The binder covered a largely helical surface of MIX23, a protein from Eumalacostraca, where exposed hydrophobic side chains lay among charged ones and loops bordered the helices. The binder itself was a helical miniprotein of 65 residues. All structures and outcomes here came from computer prediction, and none was measured in an assay.

Target sequence: MSTEDKPQISCDDIGLLLKEMRAIDDKIIYQLNLATPTASFRKEEDPTENCKELFSHLEKTYKDRSTLITNCLDEFRSNVRGLAEKFSTNKDDYILHRKLRSEQSKVRELQSELTIEEIIRQRSLKAFEEKCKLFFKPSVK

Starting binder sequence: SSVEEIFIIILKIFEKNSGFPKAVKAFKKILKKRGVSKREYKILYILFKFSYRDYKFFKKFFKKN

Here is the predicted structure of the unmutated complex.
Amino acid sequence: MSTEDKPQISCDDIGLLLKEMRAIDDKIIYQLNLATPTASFRKEEDPTENCKELFSHLEKTYKDRSTLITNCLDEFRSNVRGLAEKFSTNKDDYILHRKLRSEQSKVRELQSELTIEEIIRQRSLKAFEEKCKLFFKPSVK
Amino acid sequence: SSVEEIFIIILKIFEKNSGFPKAVKAFKKILKKRGVSKREYKILYILFKFSYRDYKFFKKFFKKN
């Protein structure tokens, strides 16, 4: 098995992962803004094609991040269903009730993380548009 | 502050290594030297992978020096 070289995180760590990714995003966006007057668009390059490639990269990046989140959201929702089933037949089990509440809270928190990701995506699109507005105007979905 | 340390380490690895396989090898060596836990390694690996894709792609937009 080659999974040792491609580790997967526990979904209990998704919150920490997202926090760190967003902090790194801010540093990358900051570097892009500093480079804008002296950016990599040379006279010989096709700035329209470069902007199309940048847009495609941004779309893929945020799609892949959303996939990480929705995979864990599906796992948490599955856990909630299983715990709710067990609790319905053991309603005086306070440990089971606490576990159910905890898992439900994870679902709510992770759903709010999807909303935050959309805000970050729109901020990144705005920064992209300011750099590329003269060359390429992508279809917004 | 740990985000700044992670970012600096990742940037140094990208600048010194010309491809993802070599970059990953250097990354693992540094993490092994630091003695990070398996949990930390899993998180840092995903951060490294996403950052490498961004760095490789955005390299065109940085001034060369």

At the start, the binder's third helix made most of the contacts. Its R39 formed a salt bridge with target D13, its I46, L47 and F50 covered a hydrophobic stretch including target L17 and M21, and its F57, F58 and F61 gathered around target L54. The first helix lay beside target I24 and K27. Each mutant carried several swaps, all in the binder, and was compared with the current lead, initially the starting design.

## Mutant 1: F7M+K42Q+F57L

F7M+K42Q+F57L was predicted to diminish binding. In the lead, F7 on the first helix rested on target I24 and K27, while K42 on the third met target P7 and F57 met target E53, L54 and H57. Losing two aromatic rings may have cost contact area, but the mutant could not be placed reliably.

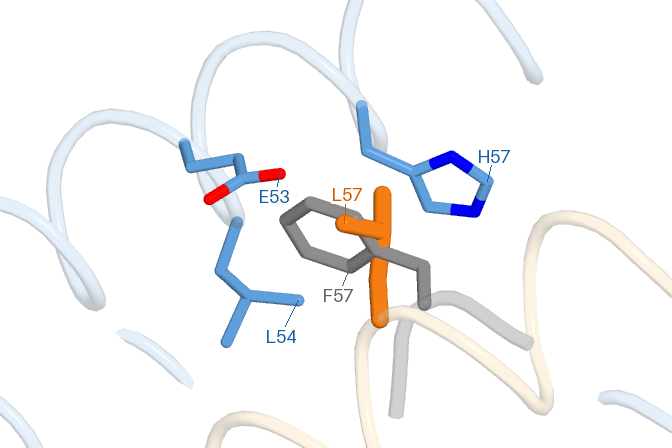
F57L beside target E53, L54 and H57, with the old side chain gray, the new one orange and target residues blue. In every panel, a dashed line is a polar contact in that particular model; only those that persist from model to model count as bonds in the text.

## Mutant 2: K28Y+F50V+F58L

K28Y+F50V+F58L came out behind in the prediction. It removed the second helix's salt bridge from K28 to target D5, and shrank both F50, which spanned target M21, D64, R65 and L68, and F58, which touched target L32 and L54. With its position on the target uncertain, the costly swap could not be identified.

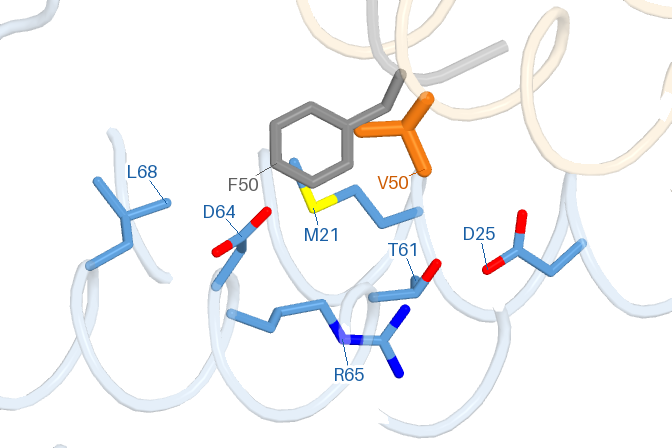
F50V among target M21, D64, R65 and L68.

## Mutant 3: F50D+R53S

Predicted binding was essentially unchanged by F50D+R53S. The new aspartate kept contact with target M21 and formed a salt bridge with target R65, though it sat near the like-charged target D25. The serine gave up a salt bridge to target D64, escaped the positive target K60 and hydrogen-bonded to target H57. Gains and losses may have cancelled, and neither swap was kept.

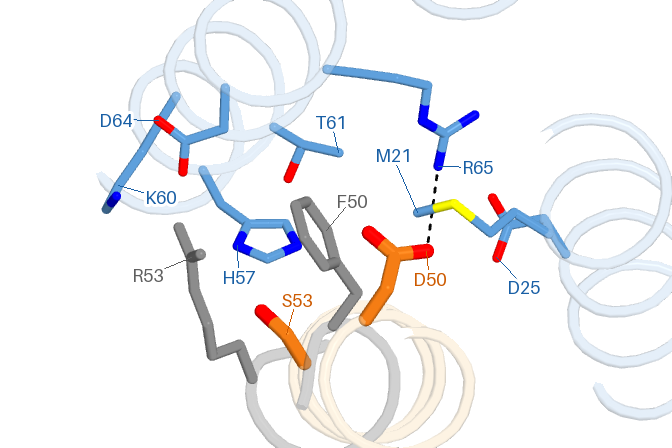
F50D+R53S with target M21, D25, H57, K60, D64 and R65.

## Mutant 4: R39H+F57Y

R39H+F57Y fell behind the lead in the prediction. Histidine, shorter and mostly neutral, would be a poor substitute for R39 in the salt bridge with target D13, and tyrosine added a hydroxyl to the ring beside target L54. Either could have mattered, but no dependable complex emerged.

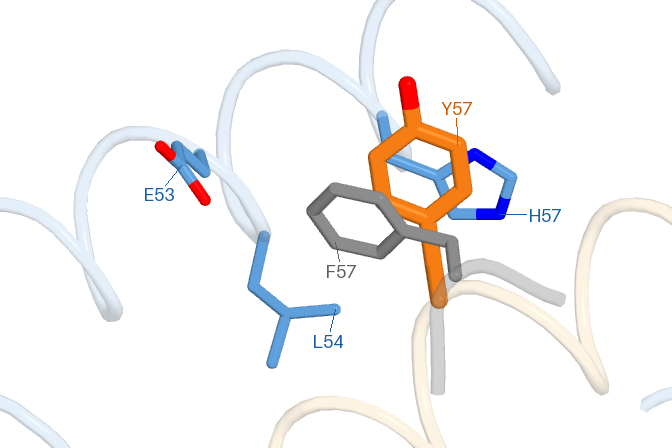
F57Y next to target E53, L54 and H57.

## Mutant 5: L47R+F62Y

The prediction for L47R+F62Y was diminished binding. L47, midway along the third helix, had nestled among target L17, E20, M21 and I24, whereas F62 only grazed target L32. A charge in that mostly hydrophobic pocket was the likelier problem, although the binding mode was unresolved.

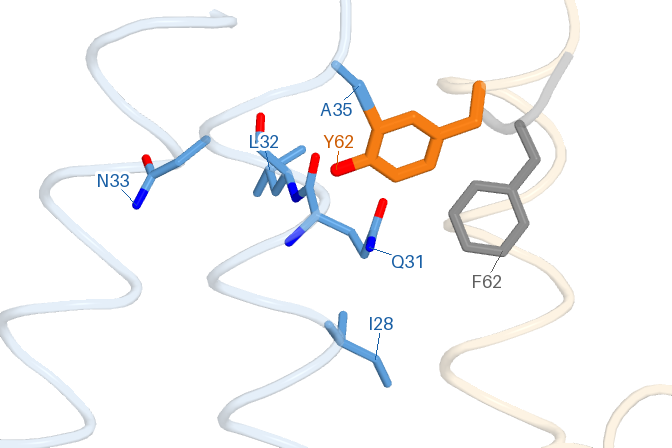
F62Y near target I28, Q31 and L32.

## Mutant 6: L47H+F57W

L47H+F57W also came out behind in the prediction, without a trustworthy placement. It put another polar side chain into the pocket by target L17 and M21, and a bulkier ring against target L54 and H57. Both results at position 47 fitted a preference for a hydrophobic residue, though neither isolated it.

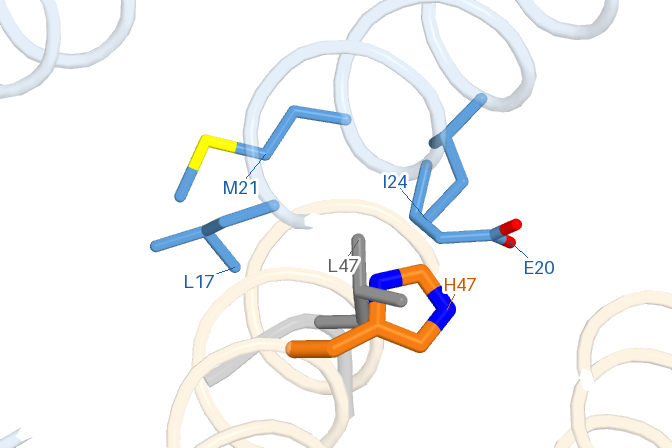
L47H amid target L17, E20, M21 and I24.

## Mutant 7: I46T+F50Y

I46T+F50Y drew level with the lead in the prediction and was not retained. Each swap introduced a hydroxyl, one where I46 touched target I9 and L17, the other where F50 lay between target M21 and R65. The modelled arrangement was uncertain, so the tie was weak evidence of tolerance.

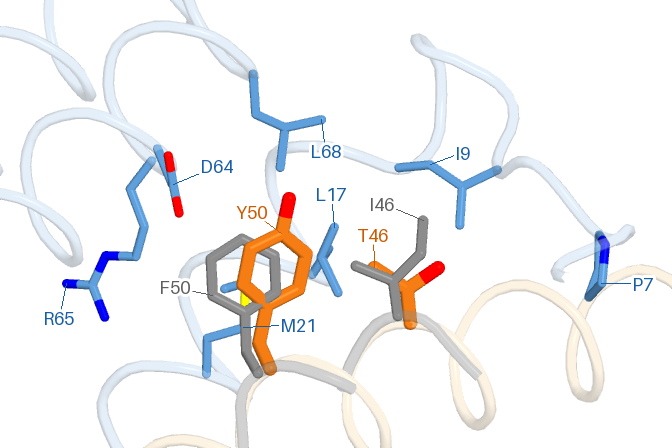
I46T+F50Y with target I9, L17, M21, D64, R65 and L68.

## Mutant 8: R39Y+K42S

R39Y+K42S was predicted to diminish binding. Tyrosine could not reproduce the salt bridge from R39 to target D13, and serine lacked the long chain that K42 laid against target P7. The start of the third helix may have lost its grip, but no convincing complex was available to check this.

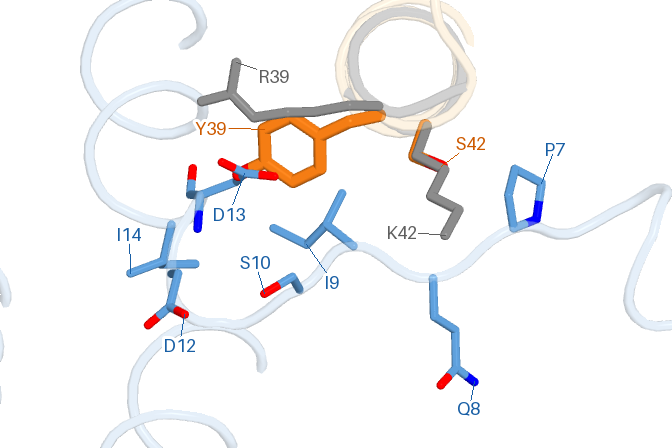
R39Y+K42S laid onto the earlier design's pose, near target P7, I9 and D13.

## Mutant 9: V3I+F61I

V3I+F61I was predicted to boost binding greatly and became the current lead. On the first helix, I3 pressed against target E20, which valine had only brushed. Near the end of the third, F61 had touched target F41 and L54, whereas I61 met target F41 and N50 and made a backbone-to-backbone hydrogen bond with target R42.

The binder also shifted. Its F62 reached target F41, and K59 and K63 formed hydrogen bonds involving the backbone with target R42 and S40, respectively. The smaller residue at 61 may have let the binder's end settle against this loop, although the two swaps were not separated.

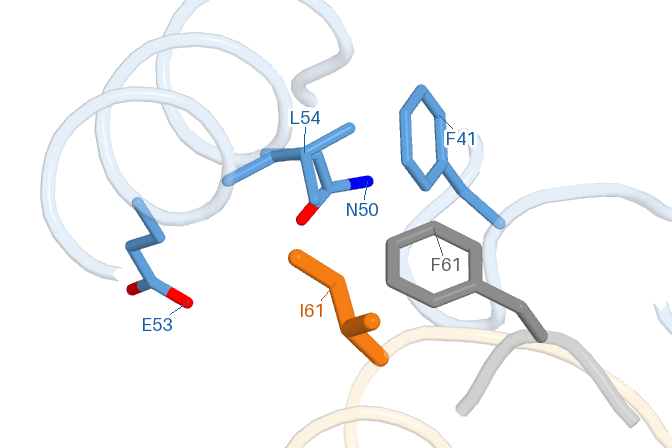
F61I with the old binder laid onto the new pose, beside target F41, N50, E53 and L54.

## Mutant 10: I3L+F58L+I61L

I3L+F58L+I61L came out far behind in the prediction. L3 scarcely reached target E20, and L58 kept target L34 but lost target L32 and H57. The salt bridge from binder E4 to target K27 also disappeared. L61 preserved the loop contacts, including the backbone bond to target R42, so those alone were evidently insufficient.

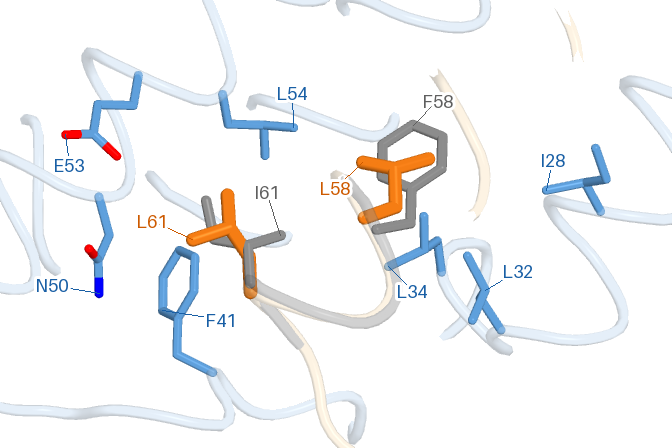
I61L+F58L with target L32, L34, F41, N50 and L54.

## Mutant 11: F7I+I8L+F58Y

With F7I+I8L+F58Y, the prediction was a boost in binding, and the lead changed. I7 touched target E20, I24 and K27, where F7 had by then touched only I24, and L8 stayed against target K27. Binder I3 gained target L16, and binder L11 gained target I24 and K27. Y58 retained only target L34, and the E4 salt bridge was lost, so closer seating of the first helix seemed the likelier source of the gain.

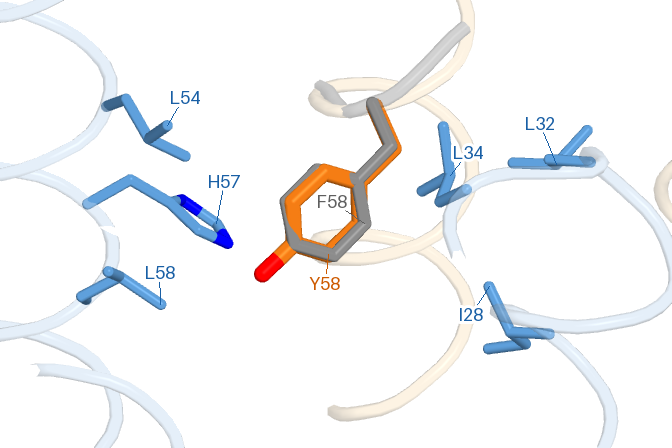
F58Y near target L32, L34, L54 and H57.

## Mutant 12: F50L+F62L

F50L+F62L was predicted to diminish binding sharply, and the binder no longer had a well-defined position. F50 had still spanned target M21, D64, R65 and L68. F62, marginal at the start, now lay against target L34, F41 and K131, with a backbone hydrogen bond to target R42. Since position 50 had earlier accepted aspartate alongside R53S, suspicion fell more on F62L, albeit in a different lead.

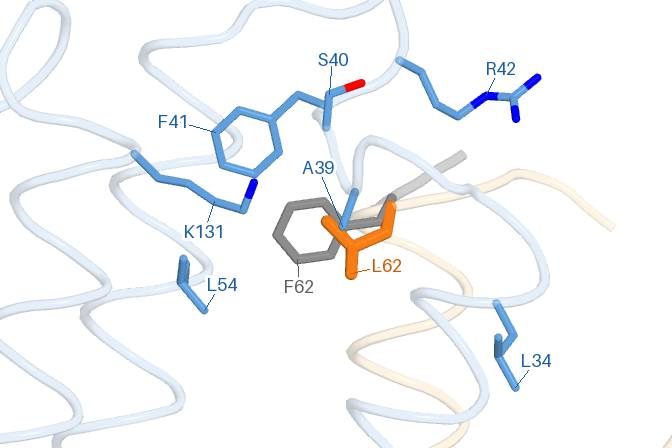
F62L among target L34, F41, R42 and K131.

## Mutant 13: R39E+I46V+F62M

The prediction put R39E+I46V+F62M far behind. E39 made no lasting contact, as expected if it was repelled by the acidic target D13, while V46 still touched target I9 and L17. M62 left the F41 site for target I29, L32 and N33. Contacts at both ends of the third helix had thus been disturbed, and either loss could have explained the drop.

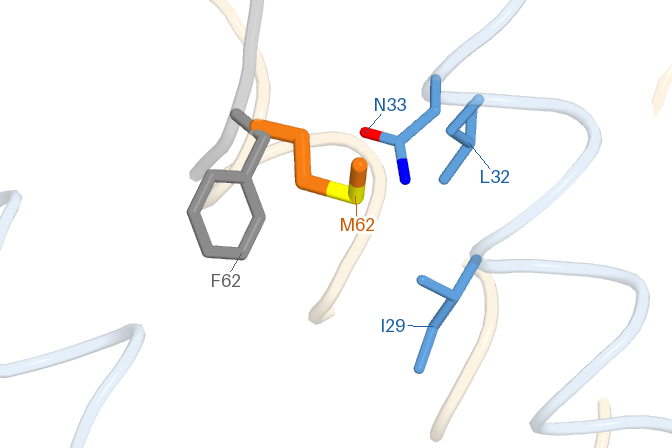
F62M with the old binder laid onto the new pose, near target I29, L32 and N33.

## Mutant 14: L8W+I43K+F57H

A large loss of binding was predicted for L8W+I43K+F57H. It placed a bulky ring where L8 met target K27, a charge where I43 met target D13 and L17, and a polar ring where F57 met target E53, L54 and H57. Lysine might have paired with target D13, but no credible structure supported that. Every replacement of F57 had now lost, always in company with other swaps.

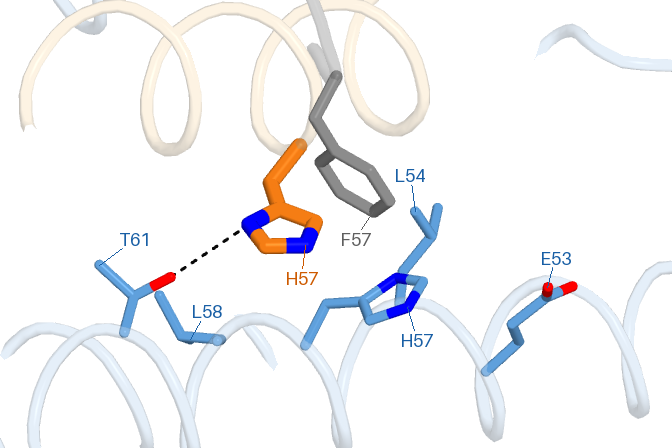
F57H facing target E53, L54 and H57.

## Mutant 15: I10V+K28A+F62Q

I10V+K28A+F62Q trailed far behind in the prediction. I10 had only skimmed target I24 and K28 no longer had a stable partner, and neither replacement held a contact. Q62 exchanged the contacts with target L34, F41 and K131 for a hydrogen bond to the backbone of target L32. The binder shifted and its first helix lost contacts. This was the clearest hint that the ring at 62 anchored the binder.

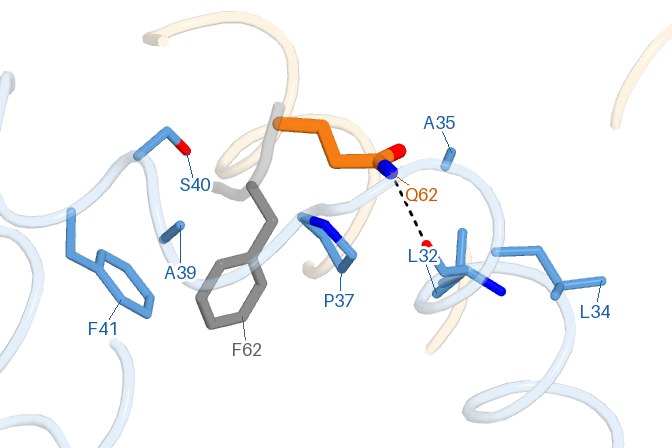
F62Q near target L32, L34, S40 and F41.

## Mutant 16: I10M+L11F

I10M+L11F came out ahead in the prediction and took over as lead. M10 remained at the fringe of target I24, while F11 touched target K27 and I28 instead of leucine's I24 and K27. The larger ring plausibly reached more hydrophobic surface. Elsewhere, binder L47 regained target L17 and binder Y58 met target H57, though other contacts lapsed, including binder I3 with target L16.

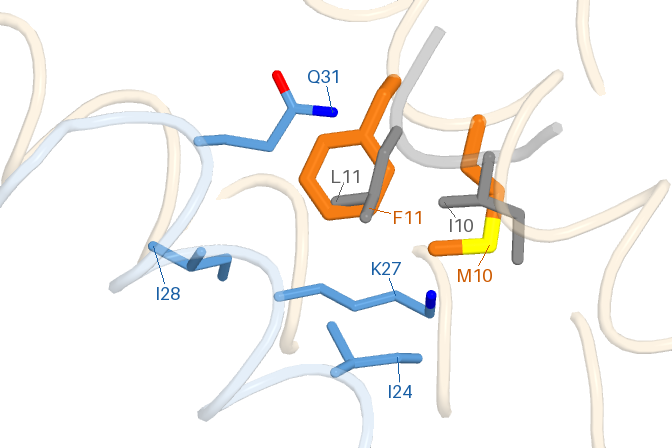
L11F+I10M beside target I24, K27, I28 and Q31.

## Mutant 17: I3V+Y58F+I61F

I3V+Y58F+I61F, which restored three starting residues, was predicted to diminish binding severely. V3 still touched target E20, and F58 met target L32, L34 and L54 in place of L34 and H57. F61 kept target F41 and N50 but lost target L54 and the backbone bond to target R42. The result echoed mutant 9, again suggesting that phenylalanine at 61 hindered the approach to the loop.

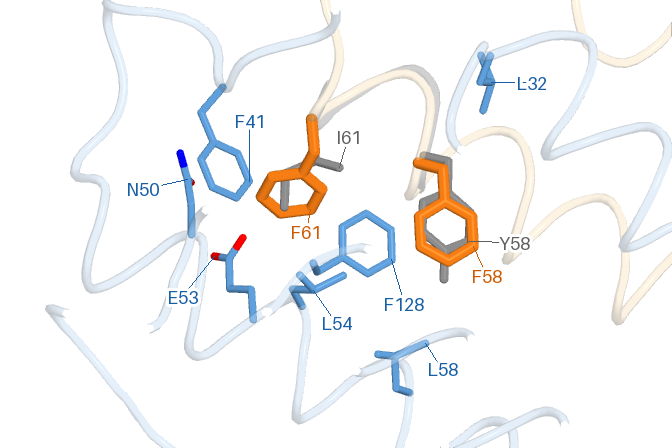
I61F+Y58F with target L32, F41, N50 and L54.

## What the target favored

The best design was mutant 16, carrying V3I+F7I+I8L+I10M+L11F+F58Y+F61I. It came out far ahead of the starting design in the prediction, with a confidently modelled interface.

Final binder sequence: SSIEEIILIMFKIFEKNSGFPKAVKAFKKILKKRGVSKREYKILYILFKFSYRDYKFYKKIFKKN

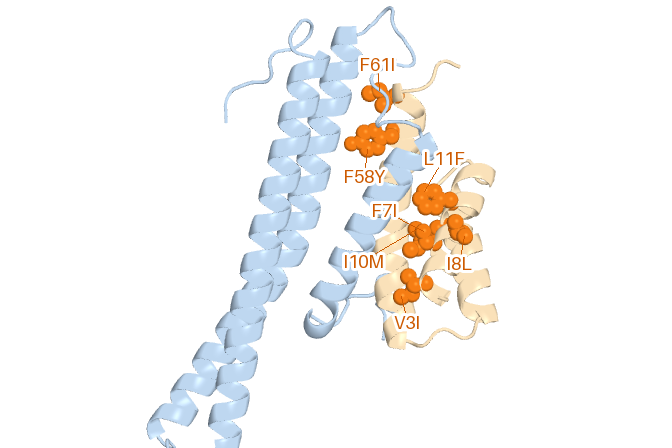
The whole final complex, with the target pale blue, the binder pale orange and side chains that differ from the start as orange spheres.

The predictions favored a long helix held at both ends, although no swap was tested alone. At one end, arginine at binder position 39 paired with target D13. At the other, isoleucine at 61 and phenylalanine at 62 met target F41, with the binder's backbone bonded to target R42. In between, they favored hydrophobic residues at 43, 46 and especially 47, along the stretch from target I9 to I24, then phenylalanine at 57 and an aromatic ring at 58, near target L34 and H57. Position 50 kept its phenylalanine, but its needs were less clear, since mutants with aspartate or tyrosine there tied the starting design.

On the first helix, the predictions favored isoleucine at 3 and 7 and phenylalanine at 11, covering target E20, I24, K27 and I28. They argued against removing or reversing the charge at 39, putting polar residues at 47, replacing F57, using leucine at 58 or phenylalanine at 61, and giving up the aromatic ring at 62.